# Antibody Fv mutations against a cysteine methyltransferase

The target was a cysteine methyltransferase from a Rhodospirillaceae bacterium.

Target sequence: MAASEATAEKTPSRALEARIHQVTRQIPVGQVATYGQIALVAGSNTARRVGRAMAMLPMGSDVPWHRVINSQGKIAIRRDGGPNPEQTRRLRDEGVRLDRQGRVDLQAVAWPGPSLQWLEANGYDIEDLILRSQRKGRKGAWVNWKL

Starting Fv, numbered sequentially along each chain: VH: DVQLQESGPSLVKPSQTLSLTCSVTGDSKGPVEWSWIRKFPGNRLEYMGYVFFDVLTYYNPSLKSRISITRDTSKNQYYLDLNSVTTEDTATYYCANFGLQYWGQGTLVTVSA VL: DIVLTQSPATLSVTPGNSVSLSCRASQSIGDELHWYQQKSHESPRLLIKYDDERASGIPSRFRGRGRGTRFRLSINSVETEDFGMYFCQQDYDDLLTFGGGTKLEIK

Predicted complex (target, then binder):
């Protein structure tokens, strides 16, 4: 167990942040996921932790934070009150339509979640994820696959 | 470099709505996450709720029907409204942001007839 | 609710000595436990985040450590500016909770 390459995994919070980024990278171009969906897959107990992980990304990060929105289909709002122009621009460049309030049609562009193959290949415990999803009773927070 | 300051009435009558403002100065590049916390006599801290970029909201269940946290982005201000107060709502109220890293100075609110 | 129990409630110490403050969580919270200092007439100040990471500007004499449900804040060689209240706080859940506090006072 090498300490240096496991630095992000030395504490649960650093490992969780890495998983949040990892899951977020799986969102395809032109699709979106909710904070709650990413949280469920990555093993975060709160959507807020996903929001913080996105907001704390360094400038120029290749993590597609712009594809993460809330369960009502809304993108982040800037301090000045308008929809985040960077997020708006990136989504539009990917063919995602937004209204004036920064809302997308989730039914049209929602990502169903990562594939079972990807989850297994990356060491995710699929049975645990299914159980947590069922206990939470959350809608649209998990992949559409049979149990 | 980010500074927060609470303002509002120091005395509120029972059954009224307590309304406080958190004013933010300085250039923050961090997440727009705003929290309200109160400290009762006897040093007990209670988390009241947060708003995160207006996309995530959470209220303490003990306050759920009485509390509203909102913001006016044109004024860089965040608001706490707590309805139907009683003397048990007497506390020092703090606003805080970004994982409770930055706190305002606090404002004592007394609820009394 | 996740309950955080701090002990002792009051800790008297002579400057120069070292102390350790305890915080116990009612369930496992990973490393999502944070420590705050609040001096008289001041707002809380973040000392330690995520169990063991010092916040910016916090002296190295402050050290956090924990495992599972048990967390400790150590202060090596207490200085006169360290007296005040200390709170632990968890944000593992959306309902953030605080411990009841430990008052660090001069012996």
């Amino acid at each position: 167990m090498a300490a240096s390459e496991a630095t992000a995994e030395k504490t649960p919070s650093r490992a969780l942040e890495a998983r949040i980024h990892q899951v977020t990278r799986q969102i395809p171009v032109g699709q979106v996921a909710t904070y709650g969906q990413i949280a469920l897959v990555a093993g975060s107990n709160t959507a807020r932790r996903v929001g913080r992980a996105m907001a704390m990304l360094p400038m120029g990060s290749d993590v597609p934070w712009h594809r993460v929105i809330n369960s009502q289909g809304k993108i982040a709002i800037r301090r000045d009150g308008g929809p985040n122009p960077e997020q708006t621009r990136r989504l539009r460049d990917e063919g995602v339509r937004l209204d004036r309030q920064g809302r997308v049609d989730l039914q049209a562009v929602a990502w169903p979640g990562p594939s079972l193959q990807w989850l297994e290949a990356n060491g995710y415990d699929i049975e645990d994820l299914i159980l947590r999803s069922q206990r939470k009773g959350r809608k649209g927070a998990w992949v559409n696959w049979k149990l | 470099d980010v500074q927060l300051q609470e303002s509002g009435p120091s005395l509120v009558k029972p059954s009224q709505t307590l309304s406080l403002t958190c004013s933010v100065t300085g250039d923050s590049k961090g997440p727009v996450e705003w929290s309200w916390i109160r400290k009762f006599p006897g040093n007990r801290l209670e988390y009241m709720g947060y708003v995160f970029f207006d996309v995530l909201t959470y209220y303490n269940p003990s306050l759920k029907s009485r509390i509203s946290i909102t913001r006016d982005t044109s004024k860089n201000q965040y608001y706490l409204d707590l309805n139907s107060v009683t003397t048990e709502d007497t506390a020092t109220y703090y606003c805080a942001n970004f994982g409770l890293q930055y706190w305002g100075q606090g404002t004592l609110v007394t609820v009394s007839a | 609710d996740i309950v955080l129990t701090q002990s002792p409630a009051t800790l008297s110490v002579t400057p120069g000595n070292s102390v350790s403050l305890s915080c116990r969580a009612s369930q496992s919270i990973g490393d999502e436990l944070h420590w705050y200092q609040q001096k008289s007439h001041e707002s809380p100040r973040l000392l330690i985040k995520y169990d063991d990471e010092r916040a910016s500007g916090i002296p190295s004499r402050f050290r956090g450590r924990g495992r599972g449900t048990r967390f400790r804040l150590s202060i090596n060689s207490v200085e006169t500016e360290d007296f005040g209240m200390y709170f632990c706080q968890q944000d593992y859940d959306d309902l953030l909770t605080f411990g009841g506090g430990t008052k660090l006072e001069i012996k």

All structures and outcomes here were computed, and none was checked experimentally.

## Step 1: heavy-chain Pro31→Phe and Leu56→Thr

Pro31 in CDR-H1 rested on target Met56, and Leu56 in CDR-H2 on target Tyr35 and Ala47. With both mutations, predicted binding suffered, and the parent sequence stayed. Phe31 found no steady partner and Thr56 only grazed target Asn70. The pose shifted, pulling heavy-chain Val55 off target Tyr35 and Asn70. Lost hydrophobic packing was a likely cause, though either mutation could have been responsible.

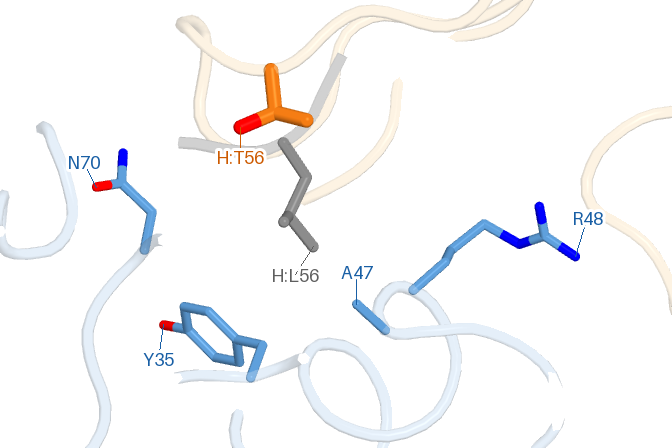
Heavy-chain Leu56→Thr near target Tyr35, Ala47, Arg48 and Asn70, with the old side chain gray, the new one orange and target residues blue. These views use one predicted model apiece and draw its polar contacts as dashes; the text goes by what most predictions agree on, which may be fewer bonds.

## Step 2: heavy-chain Gln101→Gly

Gln101 in CDR-H3 had no steady target contact. Predicted affinity following the mutation turned out higher, and this variant became the parent sequence. Glycine made no steady contact either, so the contacts did not explain the gain; its backbone freedom may have eased the loop.

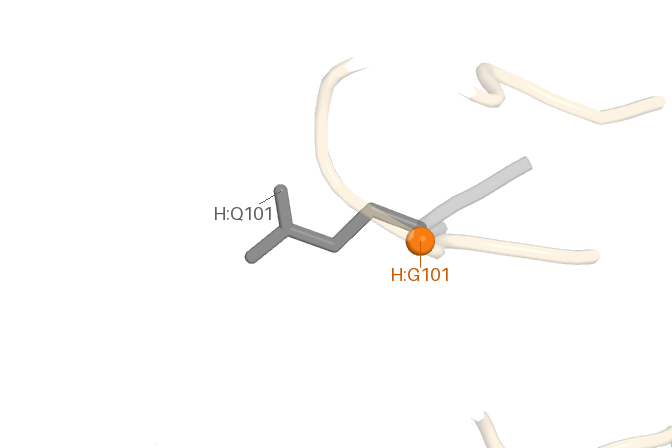
Heavy-chain Gln101→Gly, with no target residue close enough to draw.

## Step 3: heavy-chain Ser28→Tyr and light-chain Asp94→Gln

Ser28 in CDR-H1 hydrogen-bonded to target Arg79, while Asp94 in CDR-L3 lay against target Thr46. Once mutated, the binder was predicted to grip far more loosely than the parent sequence, and both changes were dropped. No reliable pose emerged. Bulk in place of serine, or lost negative charge near a basic surface, might have been responsible.

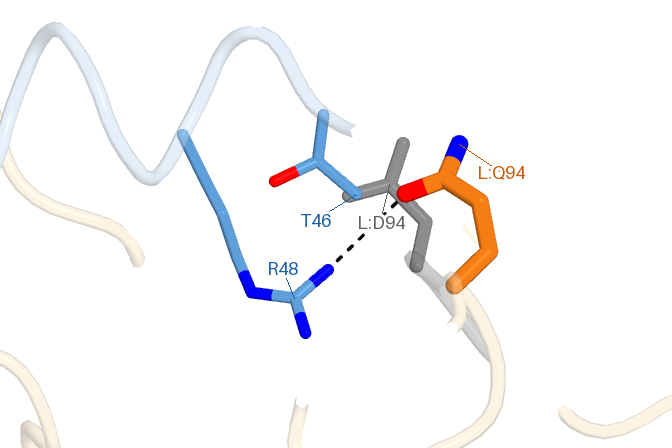
Light-chain Asp94→Gln beside target Thr46 and Arg48.

## Step 4: heavy-chain Tyr50→Glu and light-chain Tyr50→Ala

Heavy-chain Tyr50 in CDR-H2 packed against target Arg48, and light-chain Tyr50 in CDR-L2 against target Ser13 and Arg49. The modelled interaction kept roughly the strength of the parent sequence, which was retained. Glu50 preserved the Arg48 packing and added a salt bridge, whereas Ala50 only brushed Ser13. A gain and a loss may have cancelled, or neither mattered much.

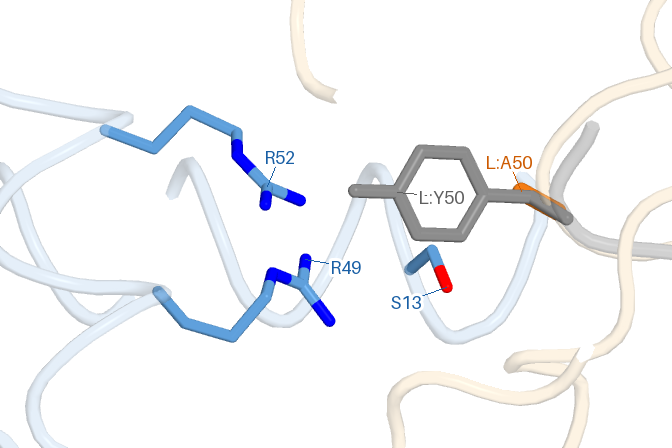
Light-chain Tyr50→Ala near target Ser13, Arg49 and Arg52.

## Step 5: heavy-chain Val55→Tyr and light-chain Tyr50→Lys

Val55 in CDR-H2 nestled among target Tyr35, Asn70 and Ile75, its backbone hydrogen-bonded to Asn70. Light-chain Tyr50 touched target Ser13 and Arg49. In silico, affinity declined sharply, and the pair was discarded. Tyr55 reached Asn70 and Ala76 but lost Tyr35, Ile75 and the hydrogen bond; Lys50 kept only Ser13. The ring was plausibly too large for valine's niche, and lysine may have been repelled by nearby target arginines.

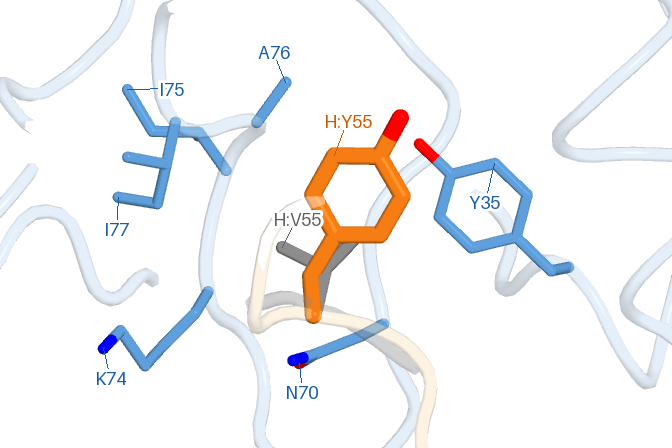
Heavy-chain Val55→Tyr among target Tyr35, Asn70, Lys74, Ile75, Ala76 and Ile77.

## Step 6: heavy-chain Glu33→Arg and Tyr50→Gln

Glu33 in CDR-H1 formed salt bridges with target Arg48 and Arg52, and both it and Tyr50 packed against Arg48. For this variant, predicted binding deteriorated greatly, leaving the parent sequence in place. The complex could not be modelled with confidence. I suspected the charge reversal most, since it would set an arginine against arginines and step 4 had tolerated losing this tyrosine.

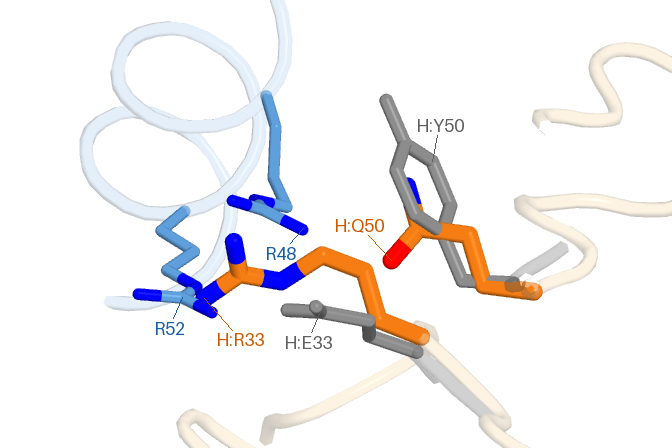
Heavy-chain Glu33→Arg and Tyr50→Gln laid onto the parent sequence's pose, beside target Arg48 and Arg52.

## Step 7: heavy-chain Leu56→Val and light-chain Tyr50→Phe

Leu56 lay against target Tyr35 and Ala47, and light-chain Tyr50 against target Ser13 and Arg49. Here predicted binding suffered badly, and neither mutation was kept. Phe50 preserved the tyrosine's packing, but Val56 had no steady contact and the pose shifted. Together with step 1, this suggested that shorter, β-branched side chains could not match leucine's reach, although neither step isolated that position.

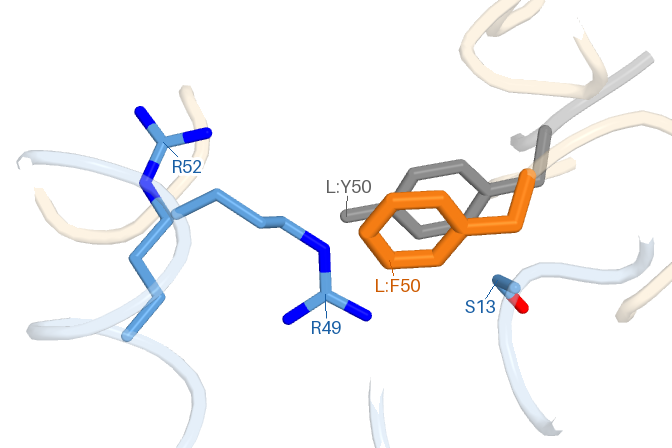
Light-chain Tyr50→Phe near target Ser13, Arg49 and Arg52.

## Step 8: light-chain Leu96→Ile

Leu96 in CDR-L3 just brushed target Arg48. Computed affinity following the mutation was essentially unchanged, so the parent sequence stood. Ile96 packed more fully against Arg48, and light-chain Tyr50 gained a hydrogen bond to target Arg52, while heavy-chain Pro31 left target Ala55. Closer packing here apparently brought no net benefit.

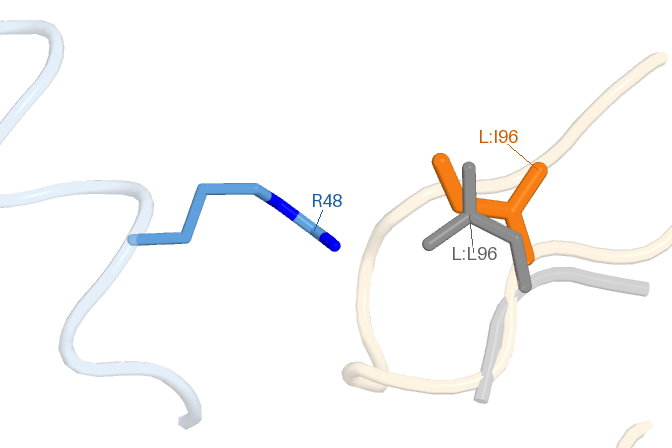
Light-chain Leu96→Ile beside target Arg48.

## Step 9: light-chain Ile29→Glu and Asp31→Lys

In CDR-L1, Ile29 had no steady target contact, while Asp31 lay on target Pro12 and Ser13 and hydrogen-bonded to the serine's side chain and backbone. The double mutant was expected to grip more loosely than the parent sequence and was set aside. Lys31 kept only Pro12, and Glu29 found no partner. Lysine's side chain cannot accept hydrogen bonds as aspartate's does, which probably contributed; Glu29 may also have disturbed the loop.

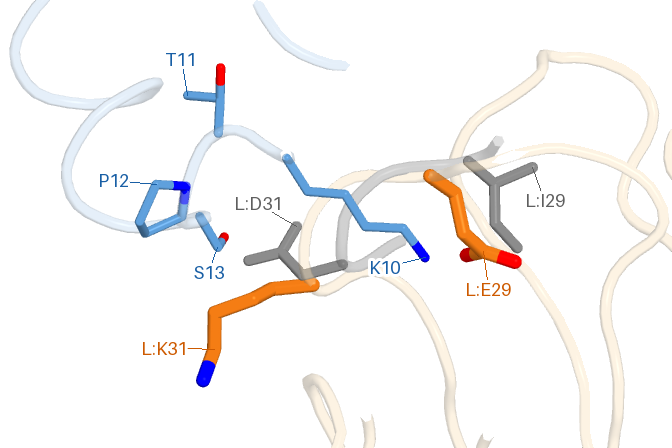
Light-chain Asp31→Lys and Ile29→Glu near target Lys10, Thr11, Pro12 and Ser13.

## Step 10: heavy-chain Phe52→Ser

Phe52 in CDR-H2 covered target Gly51 and Arg52. The variant's modelled interaction lost strength against the parent sequence, so phenylalanine stayed. Ser52 made no steady contact, and heavy-chain Pro31 slipped off target Ala55 and Met56. Glycine leaves a flat patch on a helix, which a ring could presumably cover and serine could not.

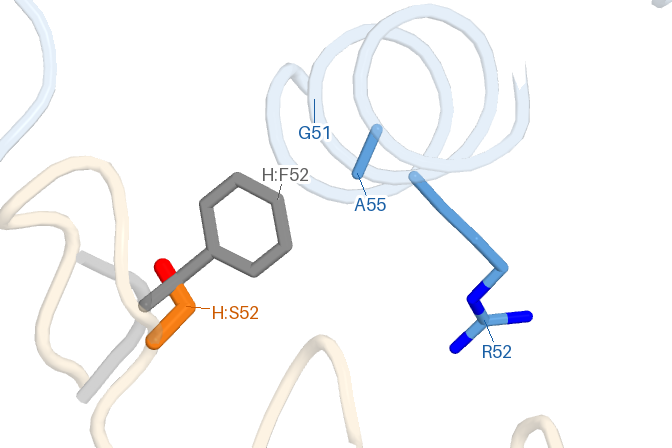
Heavy-chain Phe52→Ser facing target Gly51, Arg52 and Ala55.

## Step 11: heavy-chain Val32→Ala and light-chain Leu96→Val

Val32 in CDR-H1 packed against target Arg79, and Leu96 grazed target Arg48. In silico, affinity improved, and this variant became the parent sequence. Ala32 now only skimmed Arg79, and Val96 remained marginal at Arg48. The contacts offered no explanation, and neither mutation could be credited alone.

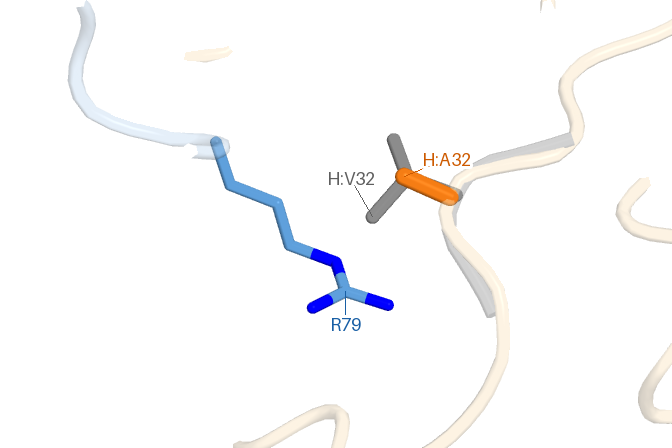
Heavy-chain Val32→Ala beside target Arg79.

## Step 12: heavy-chain Lys29→Arg and Phe98→Leu

Lys29 in CDR-H1 made glancing contact with target Arg79, as did Phe98 in CDR-H3 with target Arg52. For this variant, predicted binding improved, and both mutations entered the parent sequence. Arg29 had no steady contact and Leu98 stayed peripheral. However, heavy-chain Phe52 traded target Arg52 for Tyr35 and Ala55, and heavy-chain Asp54 gained a hydrogen bond to the target Ile77 backbone. The pair may have acted indirectly, by reseating CDR-H2.

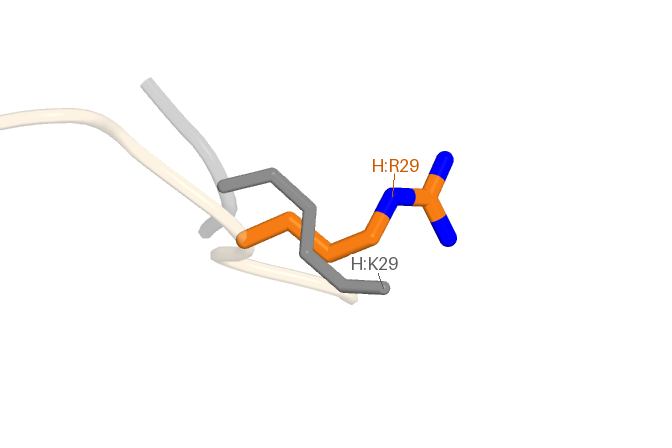
Heavy-chain Lys29→Arg, with no target residue near enough to show.

## Step 13: heavy-chain Leu100→Ile and light-chain Asp94→Arg

Leu100 in CDR-H3 rested on target Met56, and Asp94 on target Thr46. With these mutations, predicted binding suffered, and the parent sequence was retained. Ile100 scarcely reached Met56, while Arg94 kept Thr46 and added a backbone hydrogen bond to target Arg48. Poorer packing, or positive charge near target arginines, could have outweighed that bond.

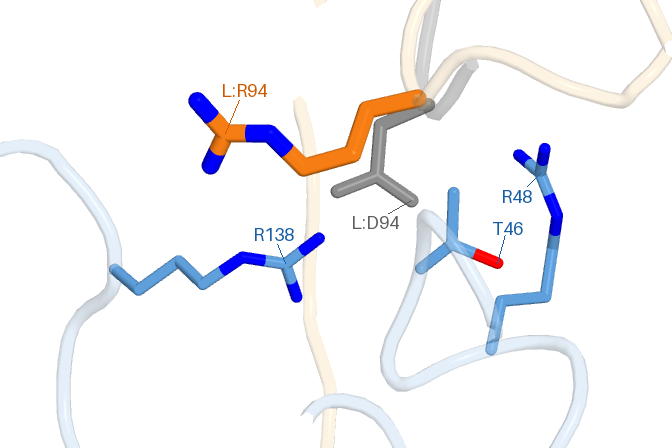
Light-chain Asp94→Arg near target Thr46, Arg48 and Arg138.

## Step 14: heavy-chain Gly99→Thr and light-chain Asp94→Tyr

Gly99 in CDR-H3 lightly touched target Arg52 and Met56, and Asp94 lay against target Thr46. Predicted affinity following these mutations turned out lower, and neither was kept. Thr99 packed against and hydrogen-bonded to Arg52; Tyr94 kept Thr46 and added hydrogen bonds with target Ala47 and Arg48. Yet heavy-chain Leu100 lost Met56, and light-chain Tyr50 lost its bond to Arg52. Threonine may have displaced those neighbors, or aspartate's charge may have been missed.

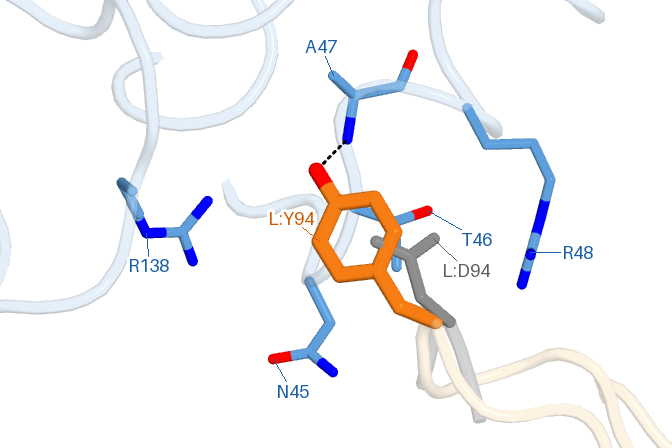
Light-chain Asp94→Tyr near target Asn45, Thr46, Ala47, Arg48 and Arg138.

## The final design

The best design came from step 12, carrying heavy-chain Lys29→Arg, Val32→Ala, Phe98→Leu and Gln101→Gly, plus light-chain Leu96→Val. It was predicted to bind far better than the starting Fv, with a confidently modelled interface.

Final sequence: VH: DVQLQESGPSLVKPSQTLSLTCSVTGDSRGPAEWSWIRKFPGNRLEYMGYVFFDVLTYYNPSLKSRISITRDTSKNQYYLDLNSVTTEDTATYYCANLGLGYWGQGTLVTVSA VL: DIVLTQSPATLSVTPGNSVSLSCRASQSIGDELHWYQQKSHESPRLLIKYDDERASGIPSRFRGRGRGTRFRLSINSVETEDFGMYFCQQDYDDLVTFGGGTKLEIK

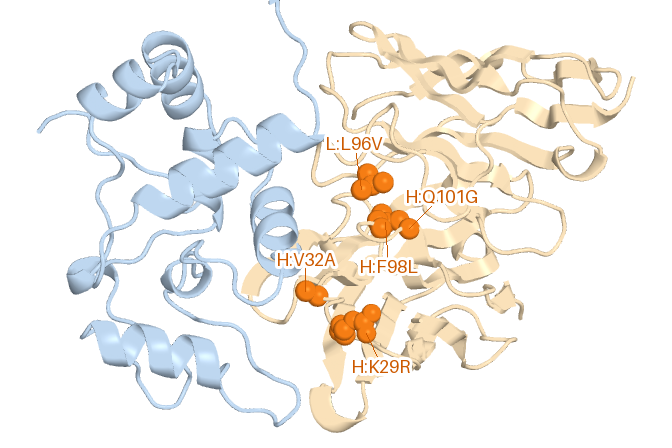
The final complex, with the target pale blue, the binder pale orange and side chains that differ from the start as orange spheres.

## What this target wants

The predictions favored carboxylates facing target Arg48 and Arg52: heavy-chain Glu33 bridged both, and light-chain Asp91 paired with Arg52. They also favored light-chain Asp31 as a hydrogen-bond acceptor at target Ser13, and Asp94 beside target Thr46, although those positions were only mutated alongside others.

The preferred hydrophobic contacts came from the heavy chain: aromatic Phe52 over target Gly51, compact Val55 between target Tyr35 and Ile75, Leu56 reaching target Tyr35 and Ala47, and Leu100 on target Met56. Heavy-chain Asp54 and framework Arg71, Thr73 and Ser74 held the target's Ile77–Arg79 backbone through hydrogen bonds.

The predictions argued against positive charge facing the target's arginines, bulk at heavy-chain 55, and shorter side chains at heavy-chain 52 and 56. Extra contacts alone were no guarantee: the predicted gains came from mostly smaller side chains at positions left with little or no direct target contact.